# Stepwise mutation of a minibinder against a Flavobacteriales DUF4920 protein

The starting design was a helical minibinder of 75 residues, modelled against a DUF4920 domain-containing protein from Flavobacteriales.

Target sequence: MKNILYILALSIIIFSCKNEKSDEKTVVEAEEIAINYQTFGDEITDENVLSKEEIVEKYKSLKPGDTVNLKFATNVKEVCQKKGCWMKVGMGDDEAMVRFKDYGFFMPKDIAGQEIIVNGKAYVEEMSVEDQRHYAEDGGKTAEEIAAITEPKRTLAFEADGVLIPEIEKQ

Starting binder sequence: MDKKFEKYMRLFLYDLKMKFPFLPSKEILEDLFEEFYEENPELFEGDKPPDFDSPEVMKFLEENYPDIYEALKKQ

Predicted structure:
């Protein structure tokens, strides 16, 4: 029966990942998976990082005026092409707008598409229909354009105090 | 010219408010203002607006958007 070989192969994969068999752990490829990071802002770790799915759920629970300190994994959608002084990051089907604490550090301009880790303050801004229409009227939008403004504008925001960008090209 | 400048400023501030959930730094606003002109030269009818940090722009903000003006001073 070849199942003995499958058990061993599964044990290698599974015990390298989970481990119920806590006796003596085979030190496997985990030690070789160290990720090098380029660090911006404060030094932060890659531990206790909210997943892309977890951060989406966290933002759903935020109300305007709330702030929460947290660390999450995300992808860069867009970076300011002047000085890297803001960026947009993925948030499920949405995005969050990121600024940097005290404007004390900026992002490389060519990181759109990369996976990153950010630490800082998550918050939500909301602009009422009334305020949106007021700015639109001032800005010379047409009556049709103004009438199309029917919902509050909710914007996901983040003030980063630290960012890790993986140095991926090693492997 | 004053009317053209005011219409230009108001549209810039509209676009700014729709894009950013926070007020960018004055330095960033200078860059954004330059980009706005570069992307929309027809809005100023081929003339050039004053620089964002000019006294004319600051006076416009103080008189018409005092909340923005005060927020810029706190940066």
């Amino acid at each position: 029966m070849k199942n003995i070989l499958y058990i061993l192969a599964l044990s290698i994969i599974i015990f390298s990942c989970k481990n119920e068999k806590s006796d003596e752990k085979t030190v496997v490829e985990a030690e070789e998976i160290a990720i090098n990071y380029q660090t911006f802002g404060d030094e932060i770790t890659d531990e206790n990082v909210l997943s892309k799915e977890e951060i989406v759920e966290k933002y759903k629970s935020l109300k305007p005026g709330d702030t929460v300190n947290l660390k999450f994994a995300t992808n860069v959608k867009e970076v300011c092409q002047k000085k890297g002084c803001w960026m947009k990051v993925g948030m499920g089907d949405d995005e969050a707008m990121v600024r940097f604490k005290d404007y004390g550090f900026f992002m490389p301009k060519d990181i759109a598409g990369q996976e990153i880790i950010v630490n800082g303050k998550a918050y939500v801004e909301e602009m009422s229909v009334e305020d949106q229409r007021h700015y639109a009227e001032d800005g010379g939008k047409t009556a049709e354009e103004i009438a199309a403004i029917t919902e509050p504008k909710r914007t996901l925001a983040f003030e980063a105090d630290g960012v890790l960008i993986p140095e991926i090209e090693k492997q | 010219m004053d009317k053209k400048f005011e219409k230009y400023m108001r549209l810039f501030l509209y676009d700014l408010k729709m894009k950013f959930p926070f007020l960018p730094s004055k330095e960033i606003l200078e860059d954004l203002f330059e980009e706005f002109y570069e992307e929309n030269p027809e809005l100023f009818e081929g003339d050039k607006p004053p620089d964002f940090d000019s006294p004319e722009v600051m006076k416009f903000l103080e008189e018409n958007y005092p909340d923005i003006y005060e927020a810029l001073k706190k940066q």

Binder helix 1 lay against the target helix bearing Tyr135 and Asp138. The following loop set Phe20, Pro21 and Phe22 on the target strands around Met97, and helix 2 met target loop residues Lys82, Lys83, Cys85 and Tyr103. All binding outcomes were computed from predicted structures, and nothing was measured. Every mutation was in the binder, and residues numbered above 75 belong to the target.

## 1. Leu11→Gln and Lys17→Arg

In helix 1, Leu11 grazed target Gly139 and Lys141, while Lys17 rested against Met127 and Tyr135. With both mutated, predicted binding improved, and the variant became the baseline.

Gln11 brushed only Gly139, and Arg17 kept only Tyr135, against which binder Met18 now packed in place of Tyr65. Arginine's flat, charged end may suit a tyrosine ring, but the two mutations' contributions were not separated.

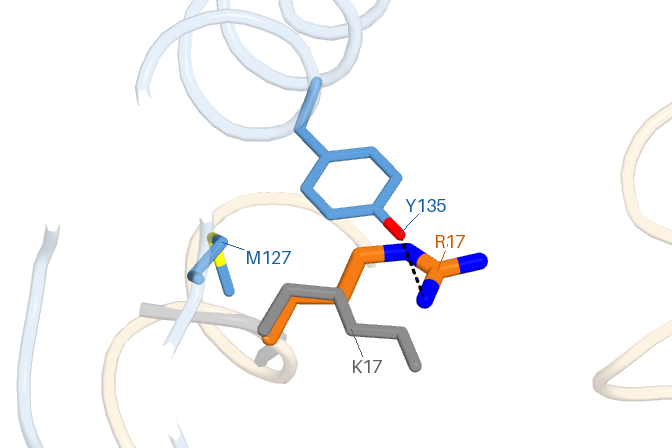
Lys17→Arg beside target Met127 and Tyr135, with the old side chain gray, the new one orange and target residues blue. In every panel, a dashed line is a polar contact in that particular model; the text follows the consensus of the predictions, so the two can differ.

## 2. Phe22→Glu

The Phe22→Glu variant was built from the baseline, replacing a loop ring that covered target Met97, Val98 and Arg99. It was the weaker predicted binder and was set aside.

Glu22 formed a salt bridge with Arg99, but binder Phe20 and Pro21 both lost Met97, and Pro21 also lost Ala157. The charge pair apparently could not repay the loss of nonpolar packing across the loop.

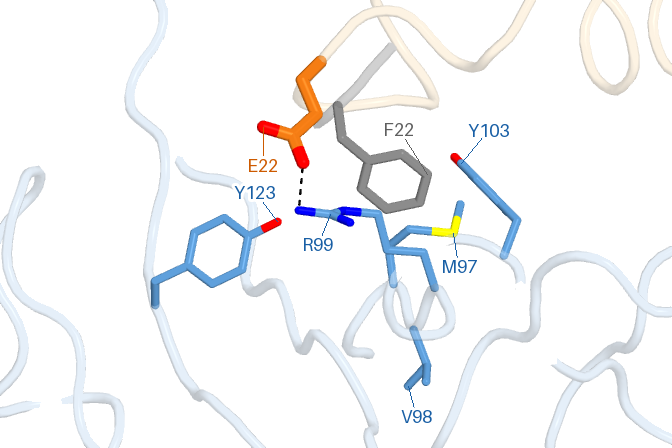
Phe22→Glu among target Met97, Val98, Arg99, Tyr103 and Tyr123.

## 3. Arg17→Leu

This step put leucine in place of Arg17, which lay against target Tyr135. The mutation seemed binding-neutral in the model, and arginine was retained.

Leu17 met the same ring, suggesting that this contact depended more on side-chain packing than on positive charge.

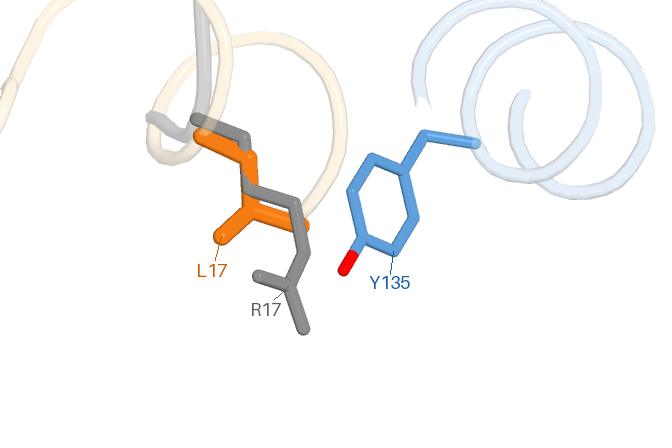
Arg17→Leu beside target Tyr135.

## 4. Ser25→Asn and Ile28→Val

Loop residue Ser25 touched target Tyr103, and Ile28 in helix 2 contacted Cys85 and Tyr103. Together, the mutations appeared to improve predicted binding, and both were carried forward.

Asn25 restored a backbone hydrogen bond to Tyr103 seen in the starting design, while Val28 kept both of isoleucine's partners. Binder Glu38 gained a salt bridge with Lys82, and Phe22 lost Val98. The smaller valine may have let helix 2 settle more favorably, although neither mutation was tested alone.

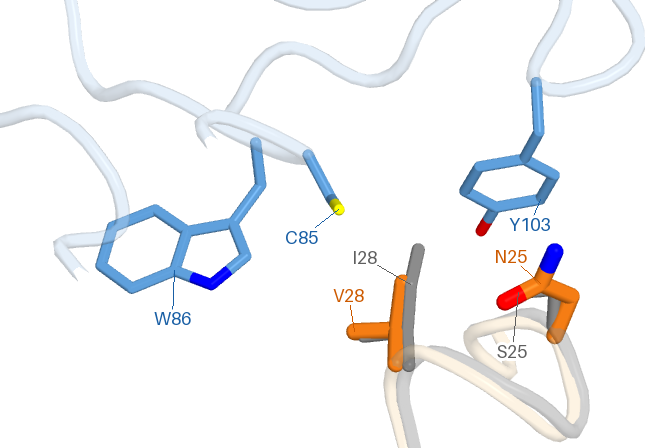
Ile28→Val and Ser25→Asn near target Cys85, Trp86 and Tyr103.

## 5. Asn25→Glu and Glu35→Leu

The residues replaced here were Asn25, which packed against and hydrogen-bonded to target Tyr103, and Glu35 of helix 2, which skimmed Lys82. Predicted binding worsened greatly, and the baseline stood.

Glu25 still touched Tyr103, but the backbone hydrogen bond passed to binder Leu23, and Val28 lost the ring. Leu35 made no lasting contact, and the bridge from binder Glu38 to Lys82 disappeared. Disturbance around either Tyr103 or Lys82 could have been responsible.

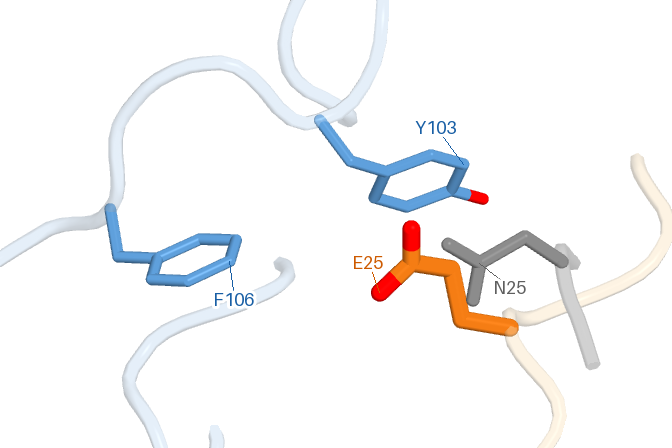
Asn25→Glu beside target Tyr103 and Phe106.

## 6. Arg17→Lys and Phe22→His

This variant altered Arg17, on target Tyr135, and Phe22, on Met97 and Arg99. It was predicted to be much the weaker binder and was discarded.

Lys17 kept Tyr135. His22 retained Arg99 and hydrogen-bonded to Tyr103 but left Met97, while binder Asn25 lost its backbone bond to Tyr103. As in step 2, a more polar residue at position 22 accompanied poorer coverage of Met97, a plausible source of the loss.

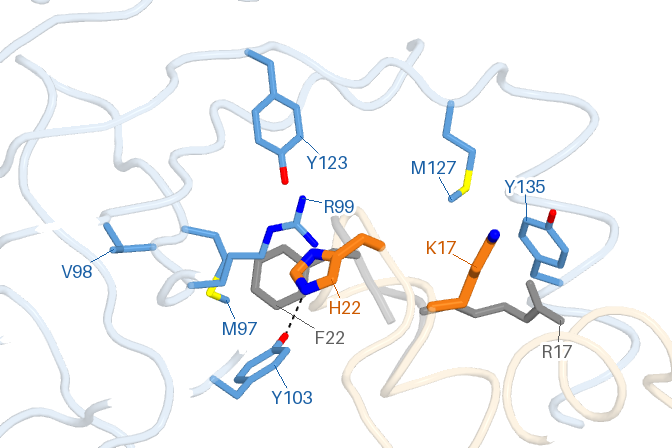
Phe22→His and Arg17→Lys with target residues including Met97, Arg99, Tyr103 and Tyr135.

## 7. Arg17→Lys and Lys26→Pro

Arg17 contacted target Tyr135, whereas Lys26, at the start of helix 2, had no stable partner. The pair of mutations seemed neutral for predicted binding and was not adopted.

Lys17 reached both Met127 and Tyr135, binder Tyr65 replaced Met18 against Tyr135, and Pro26 stayed off the target. Tolerance of Lys17 here pointed to His22 as the likelier liability in step 6.

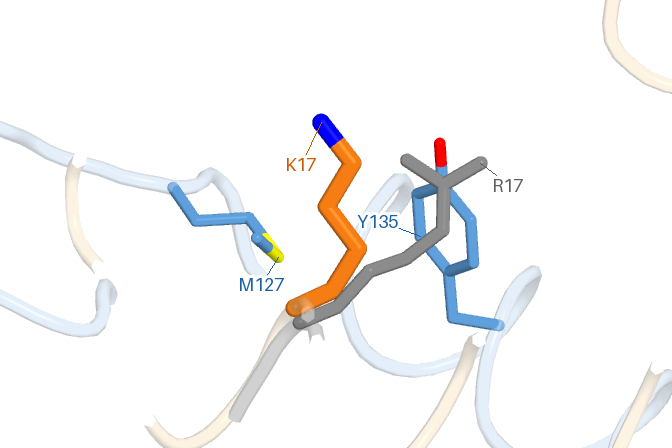
Arg17→Lys beside target Met127 and Tyr135.

## 8. Arg17→Phe and Glu35→Trp

Aromatic residues replaced Arg17, on target Tyr135, and Glu35, at the edge of Lys82. They appeared to impair modelled binding severely, and neither was kept.

Phe17 held Tyr135, and Trp35 lay against Gln81 and Lys82. Binder Asp31 gained packing with Lys83, while Asn25 lost its hydrogen bond to Tyr103. Exchanging an acid for a bulky ring near the target's lysines may have been unfavorable, but an effect of Phe17 could not be excluded.

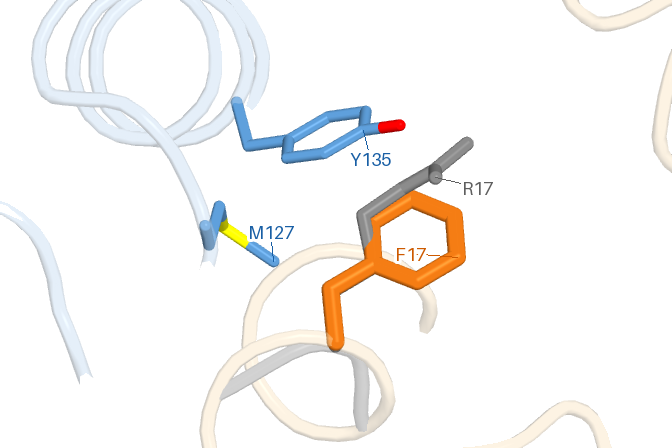
Arg17→Phe beside target Met127 and Tyr135.

## 9. Leu13→Ile

This step concerned Leu13, a helix 1 residue without persistent target contact. On its mutation to isoleucine, predicted binding improved, giving a new baseline.

Ile13 also stayed off the target, yet binder Tyr14 gained packing with Gly139, and Tyr65 with Asp138. The effect was presumably indirect, with the differently branched side chain adjusting how the binder met the target helix.

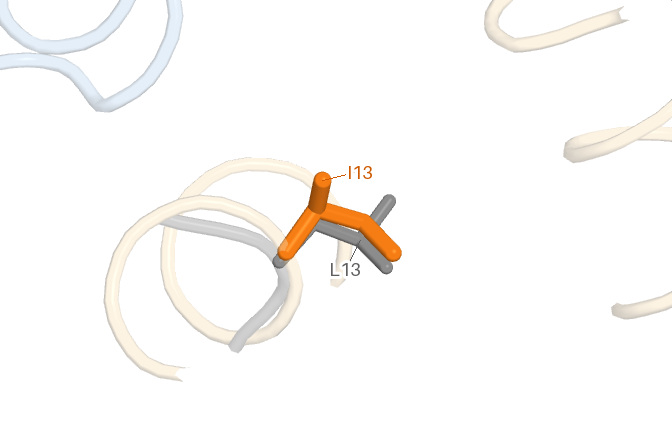
Leu13→Ile, with no target residue close enough to be drawn.

## 10. Asp31→Val and Leu72→Ala

Asp31 in helix 2 lay against target Lys82 and Lys83 and formed a salt bridge with the latter; Leu72 in helix 4 had no regular contact. The variant carrying both mutations was computed to bind neither more strongly nor more weakly, so the baseline remained.

Val31 lost the bridge but kept both lysines and added Cys85, while Ala72 stayed off the target. Binder Glu27 gained Lys83 and Phe106, and Glu35 hydrogen-bonded to Trp86. Conversely, binder Tyr14 lost Gly139, and Lys19 lost Trp86 and Met97. These changes may have cancelled out.

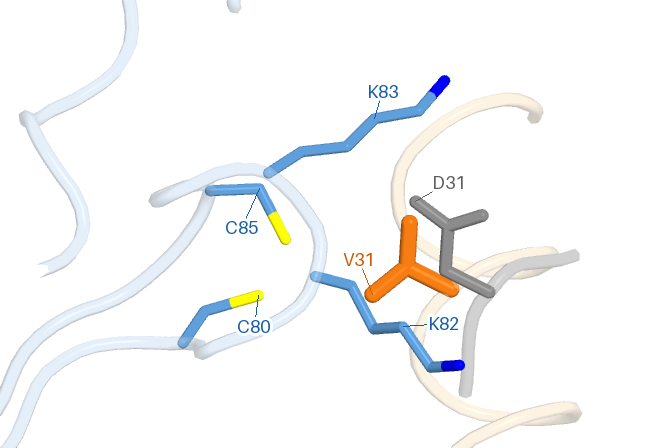
Asp31→Val among target Cys80, Lys82, Lys83 and Cys85.

## 11. Phe20→Leu and Val28→Trp

Phe20 sat against target Trp86 and Met97, and Val28 against Cys85 and Tyr103. Shrinking the first while enlarging the second seemed to hurt predicted binding, and the variant was dropped.

Leu20 kept only Met97, whereas Trp28 added Trp86 to valine's partners. Binder Lys19 lost Trp86 and Met97, and Met18 lost its packing with Lys153. Reaching Trp86 from helix 2 was apparently no substitute for the original arrangement, though either mutation could have caused the decline.

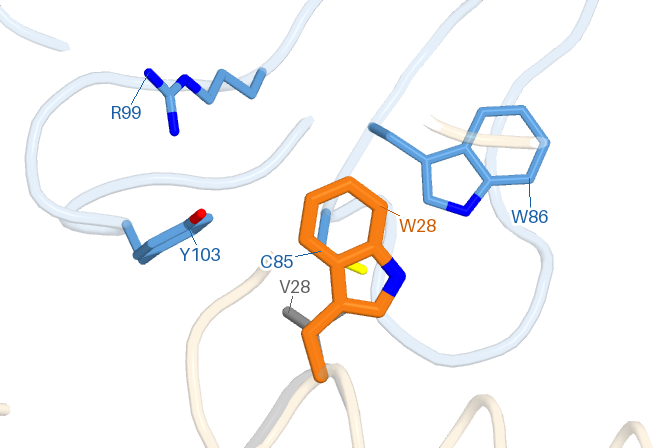
Val28→Trp among target Cys85, Trp86, Arg99 and Tyr103.

## 12. Asp15→Glu and Lys26→Leu

Neither Asp15 in helix 1 nor Lys26 in helix 2 consistently touched the target. Their mutation appeared to have no effect on predicted binding and was not retained.

The longer Glu15 just reached target Lys141, and Leu26 found no partner. Both probably lay too far toward the periphery to contribute much.

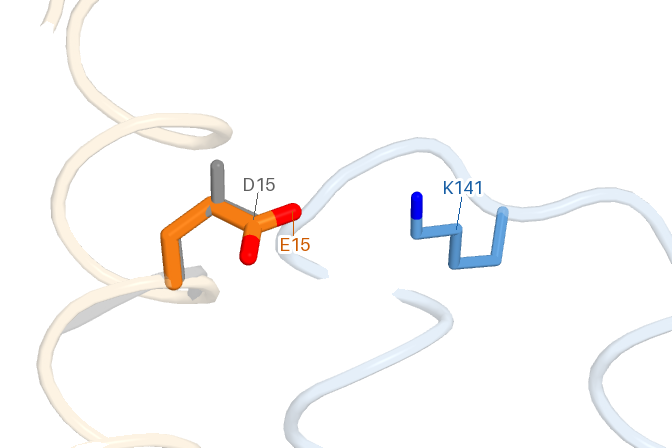
Asp15→Glu beside target Lys141.

## 13. Asp31→Val and Met58→Leu

Here the mutation of Asp31, beside target Lys82 and Lys83, was paired with that of Met58, outside the interface in helix 3. Predicted binding held, and the baseline was unchanged.

Val31 again traded the salt bridge for Cys85, and Leu58 made no stable contact. Binder Glu27 gained Phe106 and Glu35 bonded to Trp86, perhaps offsetting the loss of Asn25's hydrogen bond to Tyr103 and Glu34's bridge to Lys82.

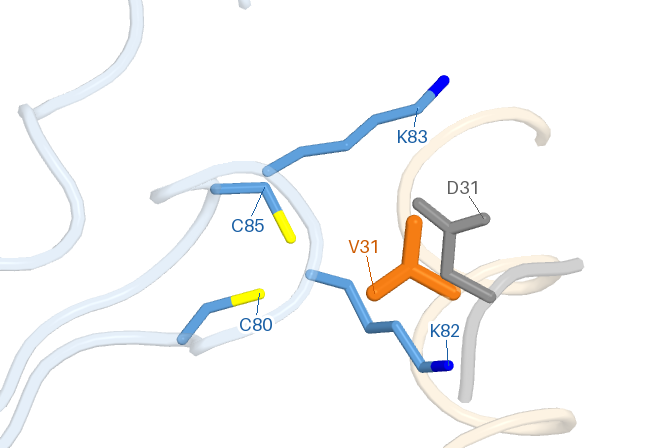
Asp31→Val with target Cys80, Lys82, Lys83 and Cys85.

## 14. Asp2→Ser and Ala71→Ser

A variant was built with serines replacing Asp2, near the amino terminus, and Ala71, in helix 4, neither of which engaged the target. It was predicted to bind about as well as the baseline, which was kept.

Neither serine gained a contact, consistent with both positions lying outside the binding surface.

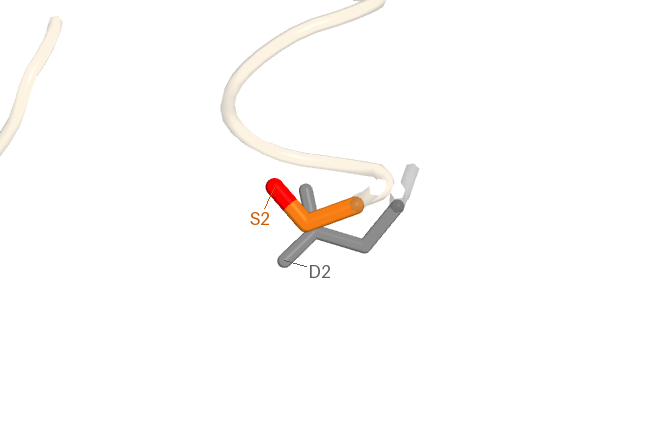
Asp2→Ser, with no target residue near enough to be shown.

## 15. Lys19→Arg and Leu23→Val

Lys19, at the end of helix 1, rested on target Trp86 and Met97, while loop residue Leu23 lightly touched Arg99 and Tyr103. The mutations seemed to hurt computed binding and were left behind.

Arg19 only grazed Met97, and Val23 made a backbone hydrogen bond to Tyr103. Binder Tyr14 lost Gly139, and Asp31 lost its bridge to Lys83. Looser packing at position 19 and a reshaped loop were both possible explanations.

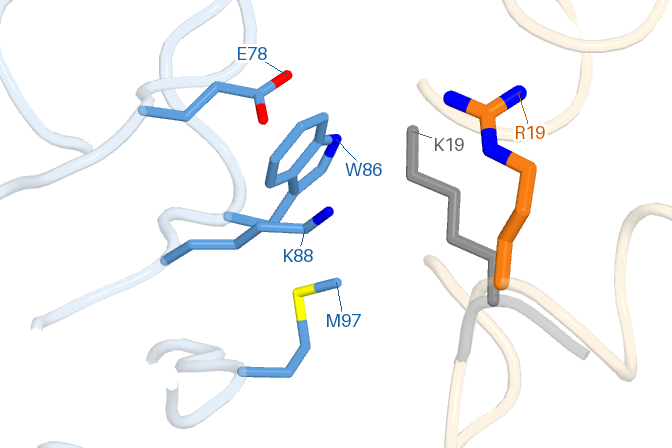
Lys19→Arg among target Glu78, Trp86, Lys88 and Met97.

## 16. Tyr8→Ile and Glu30→Lys

Tyr8 in helix 1 and Glu30 in helix 2 lacked sustained target contacts. The mutations appeared to leave predicted binding unaffected and were not carried forward.

Neither new residue engaged the target, which probably explained why even a charge reversal was tolerated.

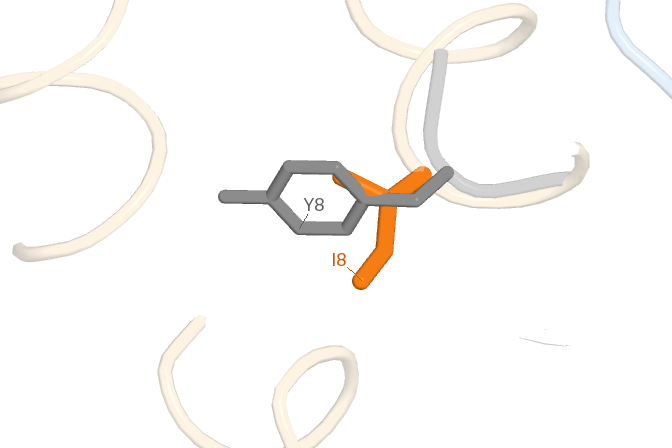
Tyr8→Ile, with no target residue within drawing distance.

## 17. Asp31→Val

This step examined Asp31→Val alone, removing the acid that touched target Lys82 and bridged to Lys83. Predicted binding held steady, and aspartate stayed in the baseline.

Val31 contacted both lysines and Cys85, binder Glu27 gained Phe106, and Asn25 lost its backbone bond to Tyr103. Added packing plausibly compensated for the polar losses. That hydrogen bond was dispensable here, so its loss alone was unlikely to explain steps 5, 6 and 8.

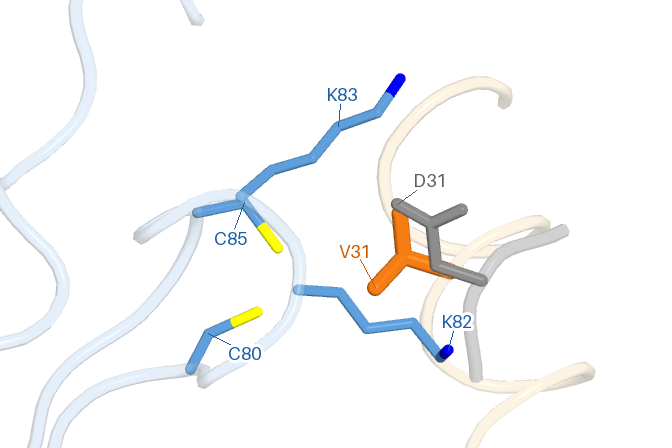
Asp31→Val near target Cys80, Lys82, Lys83 and Cys85.

## 18. Lys19→Arg

The single Lys19→Arg variant was built from the baseline, in which the lysine lay against target Trp86 and Met97. Its predicted binding was neither stronger nor weaker, and lysine was retained.

Arg19 made only glancing contact with both residues, and binder Tyr14 lost Gly139. Since this was tolerated, the decline in step 15 probably arose from Leu23→Val, alone or in combination with Arg19.

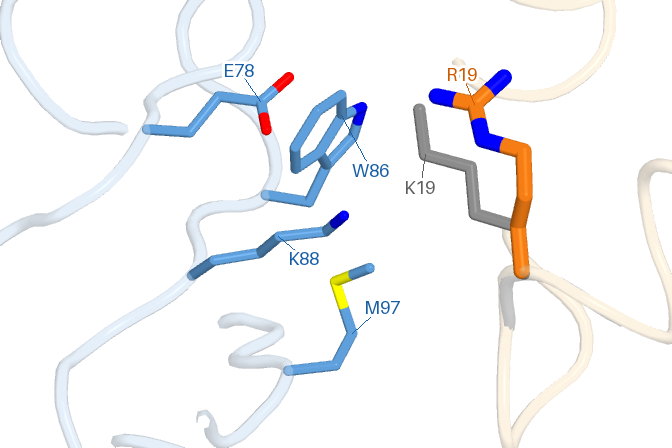
Lys19→Arg near target Glu78, Trp86, Lys88 and Met97.

## The final design and what the target favored

The best design emerged from step 9 and carried Leu11→Gln, Leu13→Ile, Lys17→Arg, Ser25→Asn and Ile28→Val. It was predicted to bind far better than the starting design, with a confidently modelled interface.

Final binder sequence: MDKKFEKYMRQFIYDLRMKFPFLPNKEVLEDLFEEFYEENPELFEGDKPPDFDSPEVMKFLEENYPDIYEALKKQ

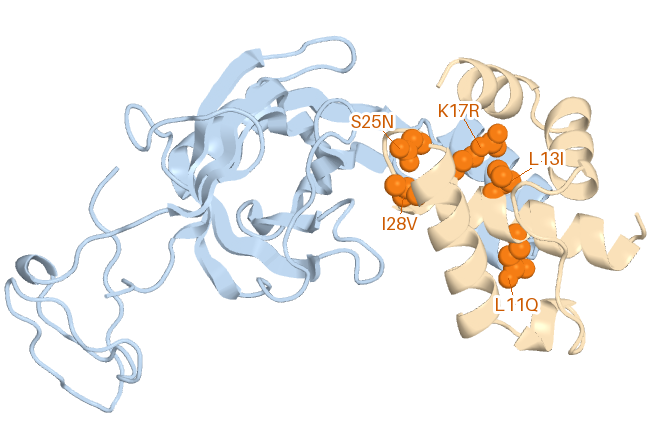
The whole final complex, with the target pale blue, the binder pale orange and side chains that differ from the start as orange spheres.

The predictions favored a nonpolar central loop, with binder Phe20, Pro21 and Phe22 covering target Met97 and its neighbors Trp86 and Arg99. Beside it, they favored neutral Asn25 together with compact Val28 against Tyr103 and Cys85. On one flank, binder Arg10 paired with Asp138 while Tyr14, Arg17 and Met18 gathered around Tyr135, apparently aided indirectly by Ile13. On the other, the acids Asp31, Glu34 and Glu38 faced Lys82 and Lys83. Charge was not always required, since position 17 accepted leucine and position 31 accepted valine.

The predictions argued against polar replacements for Phe22, even those that formed a new salt bridge or hydrogen bond. On the less certain evidence of paired mutations, they also disfavored valine at position 23, an acid at 25, a smaller residue at 20 combined with a bulky one at 28, and large nonpolar replacements for Glu35. Overall, they rewarded preserving the packing around Met97, Trp86 and Tyr103 more reliably than adding new contacts.